User: The target is a morphogenetic protein from Gammaproteobacteria, possibly just one domain of it: MIFNGEMVRAILDGRKTQTRRIIKPQPFDRSQYRRDHQIEIISGRAENGDEIDGLYAYTKSTGGTWDAKCPFGQPGDRLWVRETSGLQVRRDALGGTGEFRVYRASNPDAIRYKTASGETAPIKWVPSIHMPRYASRITLEITDVRVERLKHIPRDGIIAEGYPAERAIDGGDYDQFLWYRDLWESIYGVGSWQANPWIWVIEFKQIK

The starting design is a 67-residue minibinder: MRSRSDRDELYERLLREARAAMKAEAPQAMRELLAETGSEERAWQLWHELVEARERQYRRQIARLLQ

Predicted structure:
């Protein structure tokens, strides 16, 4: 699961315990009525009695059925975090040199090495999407999965998304709303908040 | 009367001022919503709708001003 540096810091600080991700595909064509359809979560068995692997969002209407598998898993499953990382050159105990992994969320000002003349070589940061599993330092356990409308996020949900501690000093209800809407649109683009899509709410705890 | 670049800059400044006003109004607006609904959860949901309605109003006012 991919998180940016701010979200990684929020996880490590214990502030972020939820993430919201858009469901693909969305139920029903956007050109149809907007109705509040009752969306259920099913696992273990489909409506036709077949066994299913994983957790699904499901709804049934007079025009047909819709479902989507949760791509992140189900409660009890573990997720490894992908984040921006790189390699720093350090002197080892035998006087040689070795490469040591650093993470941008924790060490944003890290350098790869310093020359004898005092010039610095920058870290070649590897994007989170290219992080190999063995490089991941954070493991999460899913504790709950829900399906909600984006705009129904409660106040404690915004806090659990990682609302920054420095904003909380005098932020208030408007700042919480502004922060989360701006975060959502920074990820999914302009207009994505107003679309008010159905989303997965993934609750988790850090286990490593 | 104004260049496109000047209008864009003025638009953004006016929008920042409107957001500052909404931040200042938020504590009183939330107290009123809580008193009216008797429920923190319902007050919070209505708060989101109020903020969006107020932002639409400000954007319309700014657009009129810049014509």
């Amino acid at each position: 699961m991919i998180f940016n540096g701010e979200m990684v810091r929020a996880i490590l600080d214990g502030r972020k315990t939820q993430t919201r991700r858009i469901i693909k595909p969305q139920p029903f064509d956007r050109s149809q009525y907007r109705r509040d359809h009752q969306i259920e979560i099913i696992s273990g068995r489909a409506e036709n009695g077949d066994e299913i692997d994983g957790l699904y969002a499901y709804t049934k209407s007079t025009g047909g059925t819709w479902d989507a598998k949760c791509p992140f898993g189900q409660p009890g499953d573990r997720l490894w975090v992908r984040e921006t990382s790189g390699l720093q050159v350090r002197r080892d105990a035998l006087g040689g040199t070795g490469e040591f992994r650093v993470y941008r969320a924790s060490n944003p000002d890290a350098i790869r090495y310093k020359t004898a003349s005092g010039e610095t070589a920058p870290i070649k940061w590897v994007p989170s999407i290219h992080m190999p599993r063995y490089a991941s330092r954070i493991t999460l356990e899913i504790t709950d999965v829900r399906v909600e409308r984006l705009k129904h996020i409660p106040r404690d949900g915004i806090i659990a998304e990682g609302y920054p501690a420095e904003r909380a000093i005098d932020g208030g209800d408007y700042d919480q709303f502004l922060w989360y809407r701006d975060l959502w649109e920074s990820i999914y683009g302009v207009g994505s908040w107003q679309a008010n899509p159905w989303i997965w709410v993934i609750e988790f705890k850090q286990i490593k | 009367m104004r260049s496109r670049s000047d209008r864009d800059e003025l638009y953004e400044r006016l929008l920042r001022e409107a957001r500052a006003a909404m931040k200042a109004e938020a504590p009183q607006a939330m107290r009123e919503l809580l008193a009216e609904t008797g429920s923190e959860e319902r007050a919070w949901q209505l708060w989101h709708e109020l903020v969006e309605a107020r932002e639409r109003q400000y954007r319309r006012q700014i657009a009129r001003l810049l014509q």

How does it sit on the target?

Advisor: Two binder helices meet the target. From the first, R19, M22 and K23 rest against the target's Y174, and M30 against its D173. The second supplies most of the contacts, through E40, W44, W47, H48, V51, E52 and E55, spanning the target's K151 to I158, D173, Y174, F177, R181 and W193. Throughout, residues numbered above 150 are the target's and the others are the binder's. Every structure and every verdict on binding here is computed rather than measured.

User: A35, in the first helix, has no lasting contact with the target. Is A35E predicted to enhance affinity, harm it or be neutral?

Advisor: Neutral, by prediction. The glutamate also stays clear of the target, so its charge probably has nothing to act on. The starting design remains the best design so far.

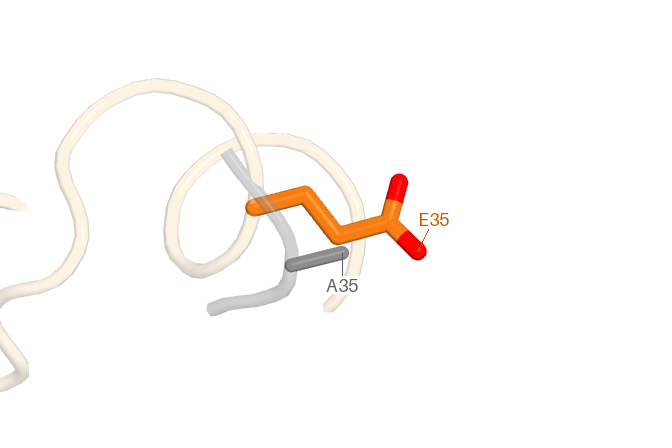
A35E, with no target residue near enough to draw; close-ups show the old side chain in gray, the new one in orange and target residues in blue. These views use one predicted model apiece and draw its polar contacts as dashes; the text goes by what most predictions agree on, which may be fewer bonds.

User: K23, in the same helix, lies against Y174. Is the K23F variant predicted to be the better binder?

Advisor: No, predicted worse, and the complex can no longer be modelled reliably. The target's D170 and D175 are nearby, so a flexible, positive side chain may suit this spot better than a rigid ring. K23 stays.

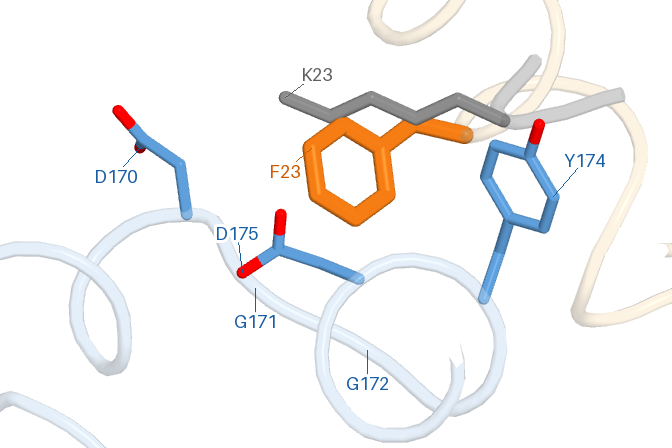
K23F beside the target's D170, Y174 and D175.

User: E55, in the second helix, hydrogen-bonds to Y174 and forms a salt bridge with R181. Should E55N be expected to gain binding?

Advisor: No, it is expected to lose binding, and its placement becomes uncertain. Asparagine is shorter and uncharged, so it presumably cannot replace the pairing with R181. The change is dropped.

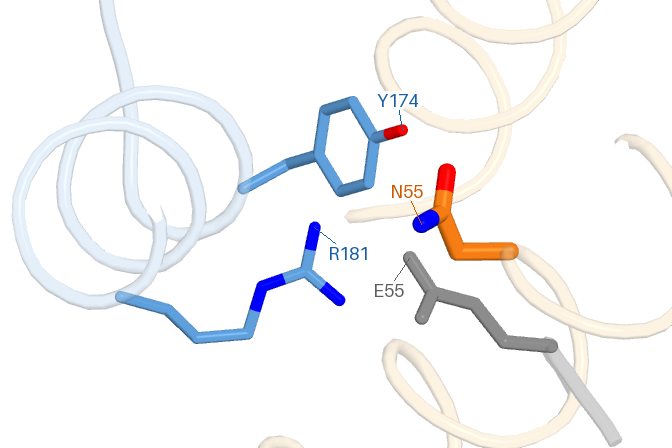
E55N with the target's Y174 and R181.

User: One turn earlier, E52 pairs with K151, leans on F177 and hydrogen-bonds to W193. How would you classify the predicted effect of E52Y?

Advisor: Detrimental, with no dependable model of the complex. Tyrosine removes the negative charge facing K151 and adds a bulky ring, and either could be costly. E52 is retained.

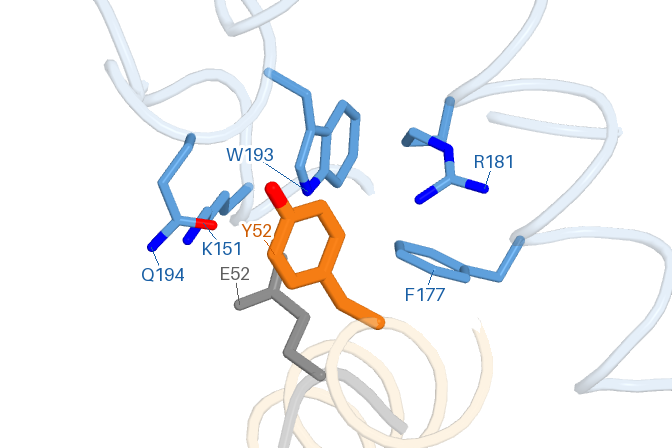
E52Y among the target's K151, F177, R181, W193 and Q194.

User: A26, in the first helix, only grazes Y174. Does A26E make a better predicted binder?

Advisor: No, a worse one, and where it sits is unclear. A plausible reason is that glutamate brings bulk and negative charge close to the acidic D173 and D175. The alanine stays.

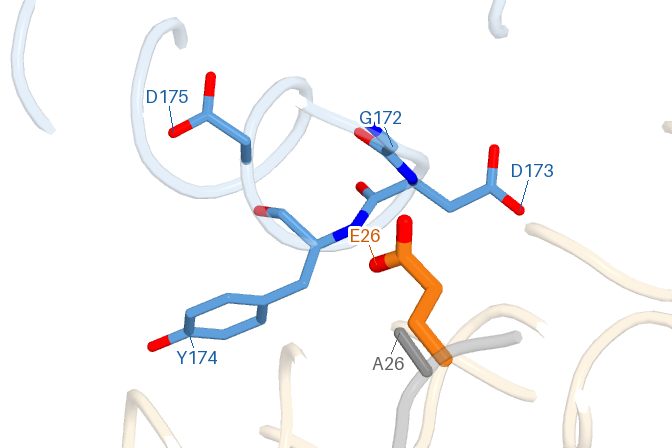
A26E laid onto the earlier design's pose, near the target's D173, Y174 and D175.

User: V51, in the second helix, nestles against both Y174 and F177. Is V51A a gain-of-binding variant in the predictions?

Advisor: No, it is predicted to lose binding, and no trustworthy arrangement emerges. Alanine lacks valine's branches and probably leaves a gap beside those aromatic rings. It is not adopted.

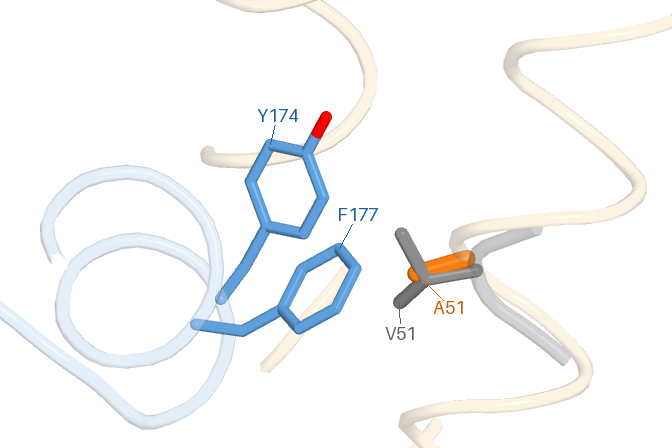
V51A next to the target's Y174 and F177.

User: Back to E55, the partner of Y174 and R181. Is the computed effect of E55R enhancing, neutral or detrimental?

Advisor: Detrimental in the prediction, which cannot place the binder with confidence. Arginine would face R181 with the same charge. Together with E55N, this suggests that the position needs its negative charge, so E55 remains.

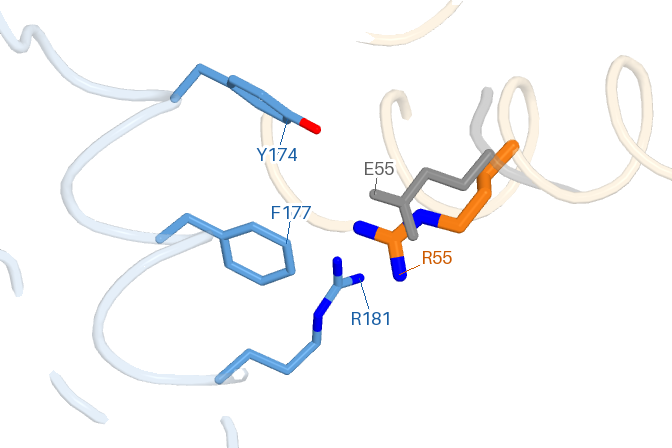
E55R laid onto the earlier design's pose, with the target's Y174, F177 and R181.

User: What about V51P, replacing the valine against Y174 and F177? Is that predicted to bind better?

Advisor: No, predicted worse, without a reliable bound structure. Proline lacks the backbone NH that a helix uses for hydrogen bonding, so it may distort the main contact helix as well as lose valine's fit. V51 is kept.

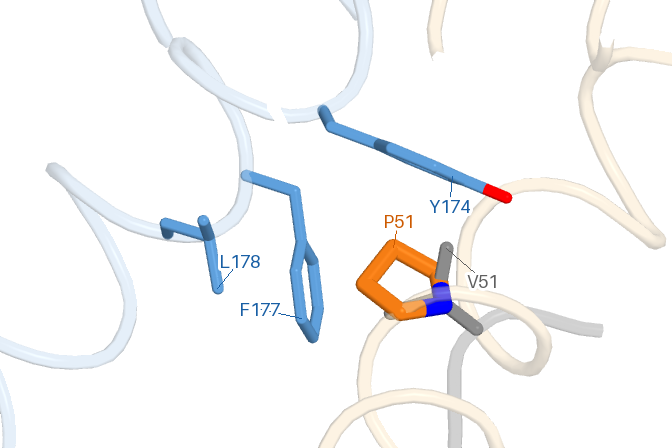
V51P near the target's Y174, F177 and L178.

User: E52A shortens the side chain that reaches K151, F177 and W193. Should it count as a predicted gain in binding?

Advisor: No, as a predicted loss, and the binding mode is in doubt. A small replacement fares badly just as a large one does, which points to the missing carboxylate more than to crowding. The starting design is still the best design so far.

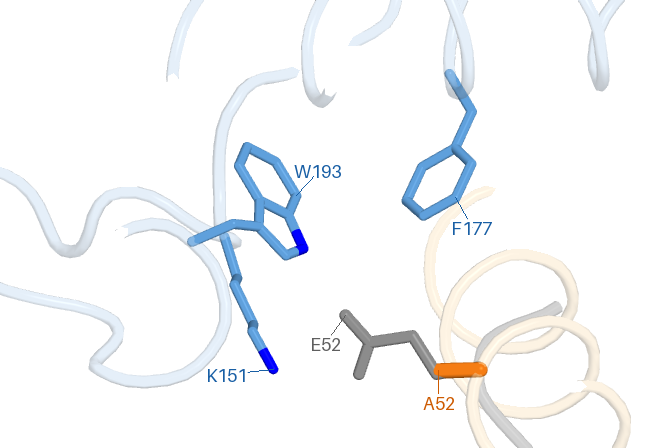
E52A laid onto the earlier design's pose, with the target's K151, F177 and W193.

User: R19, in the first helix, touches Y174 and sits close to R181, another positive charge. Which way is R19Y predicted to move affinity?

Advisor: Neither way: it is predicted neutral. Tyrosine still touches Y174 and removes the like charge, but E55 loses its hydrogen bond to Y174. These effects may offset each other, and the change is not carried forward.

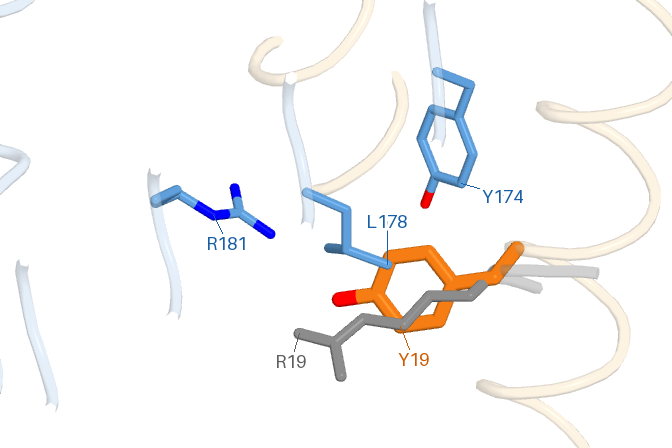
R19Y with the target's Y174, L178 and R181.

User: W47, in the second helix, lies across D173 and Y174. Is the W47E variant the better binder by prediction?

Advisor: No, it is predicted worse, with no settled position on the target. Glutamate gives up a broad aromatic surface and puts an acid beside D173, and both are likely unfavorable. It is set aside.

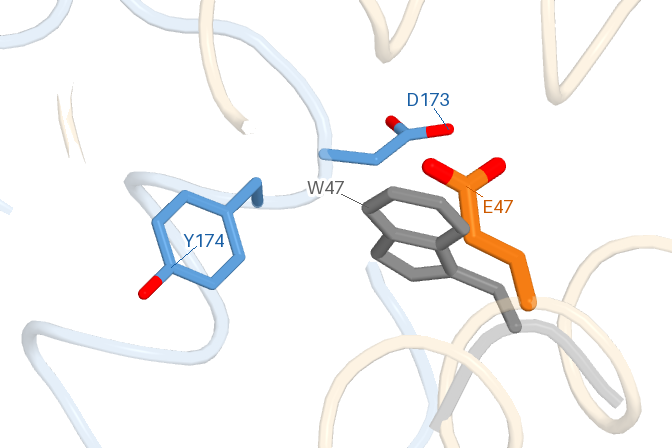
W47E facing the target's D173 and Y174.

User: Next to it, H48 hydrogen-bonds to the backbone of K151 and rests on F177. Would H48D be expected to gain binding?

Advisor: No, the expectation is a loss, and the modelled complex is unreliable. A short, charged side chain is probably a poor match for the nonpolar surroundings of F177, I153 and I158. This change is dropped too.

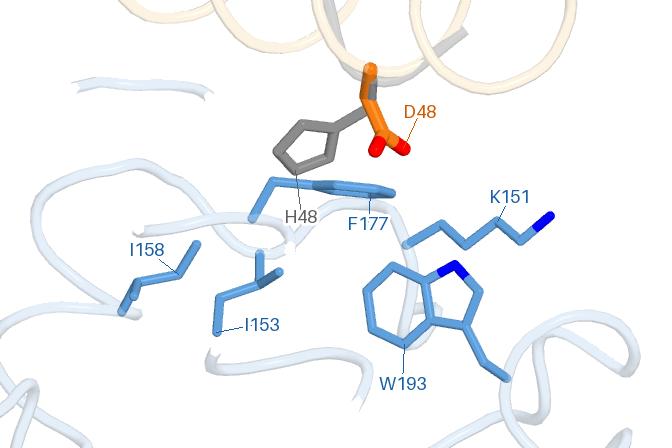
H48D laid onto the earlier design's pose, among the target's K151, I153, I158, F177 and W193.

User: R19Q also replaces the arginine that touches Y174 near R181. How do the predictions classify its effect on affinity?

Advisor: As enhancing. Glutamine keeps the contact with Y174 and removes the positive charge near R181. Tyrosine does both without a benefit, so the difference may be that the slimmer glutamine leaves E55's hydrogen bond to Y174 undisturbed. The R19Q design becomes the best design so far.

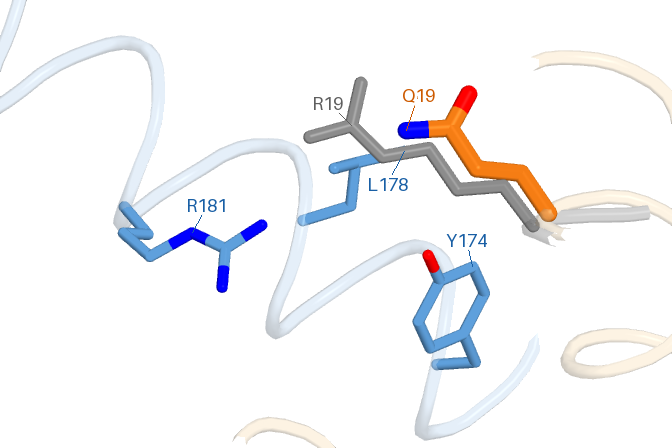
R19Q with the target's Y174, L178 and R181.

User: On that design, H48M replaces the histidine that contacts F177 and the K151 backbone. Is this predicted to be the better binder?

Advisor: Yes, predicted far better. Methionine keeps the contact with F177 but gives up the backbone hydrogen bond. Around it, Q45 gains a hydrogen bond to the I153 backbone, W47 reaches F177, and E52 adds a salt bridge to R181. A flexible, nonpolar side chain seems to fit here better than histidine or aspartate, perhaps letting the helix settle closer. The best design so far now carries R19Q and H48M.

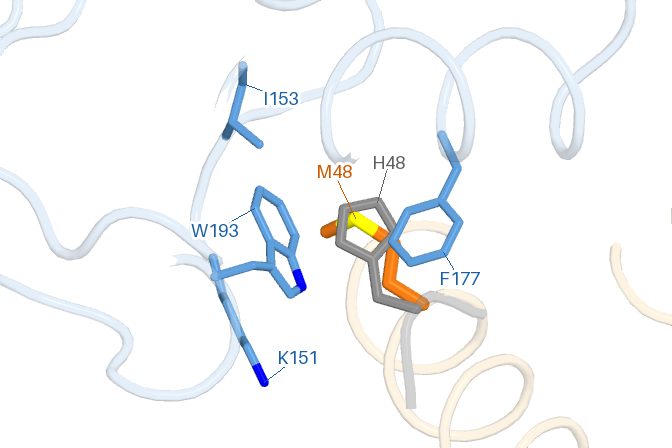
H48M among the target's K151, I153, F177 and W193.

User: In that design, E52 pairs with K151 and R181, hydrogen-bonds to W193 and Q194, and touches F177. Should E52L be considered a predicted gain-of-binding variant?

Advisor: No, it is predicted to lose binding. Leucine retains only the F177 contact. Elsewhere, K23 meets Y174, W44 reaches F177 and W47 hydrogen-bonds to the D173 backbone, while W47 leaves F177 and E55 loses its hydrogen bond to Y174. As with tyrosine and alanine, the missing carboxylate is the likely cost. E52 stays.

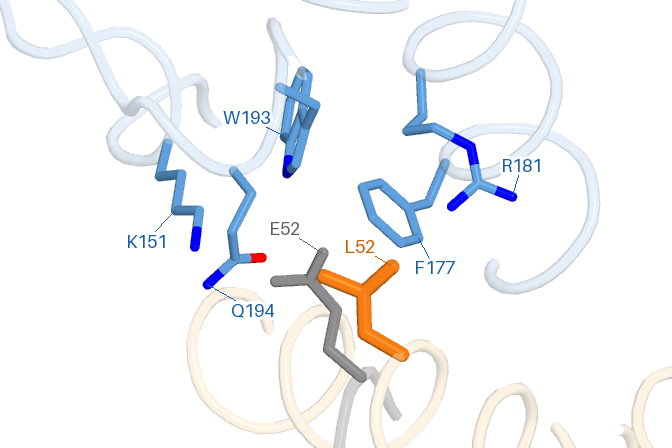
E52L among the target's K151, F177, R181, W193 and Q194.

User: W47 covers D173, Y174 and F177 in the best design so far. Is W47Y predicted to be enhancing, neutral or detrimental?

Advisor: Enhancing, by prediction. Tyrosine still lies against D173 and Y174 and adds a hydrogen bond to the Y174 backbone. It leaves F177, which W44 now reaches, and E55's hydrogen bond to Y174 is lost. Unlike glutamate, tyrosine preserves an aromatic face, and its hydroxyl may supply the advantage. W47Y joins R19Q and H48M in the best design so far.

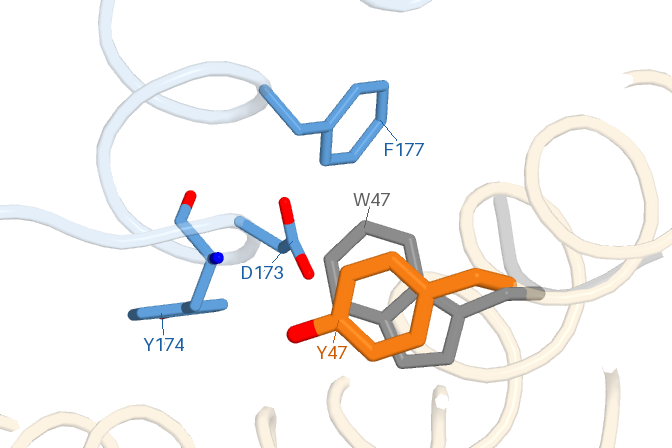
W47Y with the target's D173, Y174 and F177.

User: R2, at the start of the first helix, makes no persistent contact with the target. Is the R2L variant predicted to bind better?

Advisor: No, predicted comparable. Leucine does not engage the target either, which probably explains the lack of effect. The change is not kept.

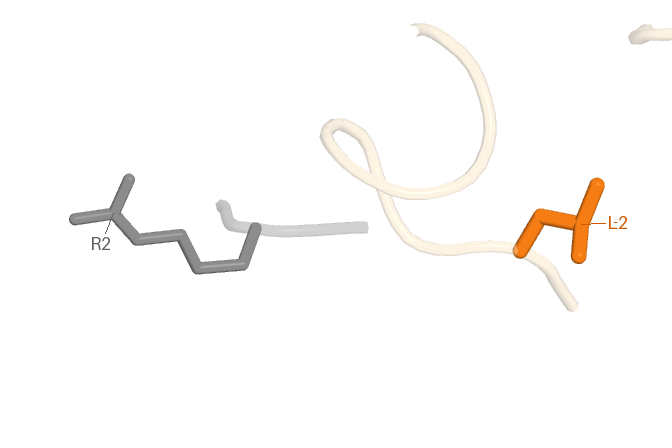
R2L, with the old binder laid onto the new pose and no target residue close enough to draw.

User: Which design is best overall?

Advisor: The one with R19Q, W47Y and H48M, which is predicted to bind far better than the start and has a confidently modelled interface: MRSRSDRDELYERLLREAQAAMKAEAPQAMRELLAETGSEERAWQLYMELVEARERQYRRQIARLLQ

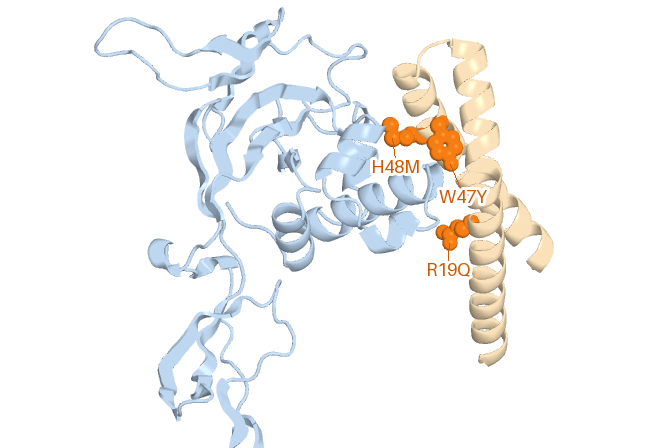
The whole final complex, with the target in pale blue, the binder in pale orange and the side chains that differ from the start as orange spheres.

User: What does this target want from a binder?

Advisor: The predictions favor a helix that covers the target's Y174 and F177 with aromatic and nonpolar side chains: tyrosine at 47, flexible methionine at 48 and branched valine at 51. Beside these, they favor glutamate at 52, paired with K151 and R181, and at 55, paired with R181. On the other helix, they prefer neutral glutamine at 19 and lysine at 23, which pairs with D170 in the final model.

That model also has W44 spread over P154, R155, I158, D173 and F177, E40 paired with R155, Q45 bonded to the backbone of H152 and I153, M22 on Y174 and M30 on D173, though none of these binder positions is varied.

The predictions disfavor acids at 26, 47 or 48, phenylalanine at 23, alanine or proline at 51, and losing the negative charge at 52 or 55. Changes away from the interface, at 2 and 35, make little computed difference.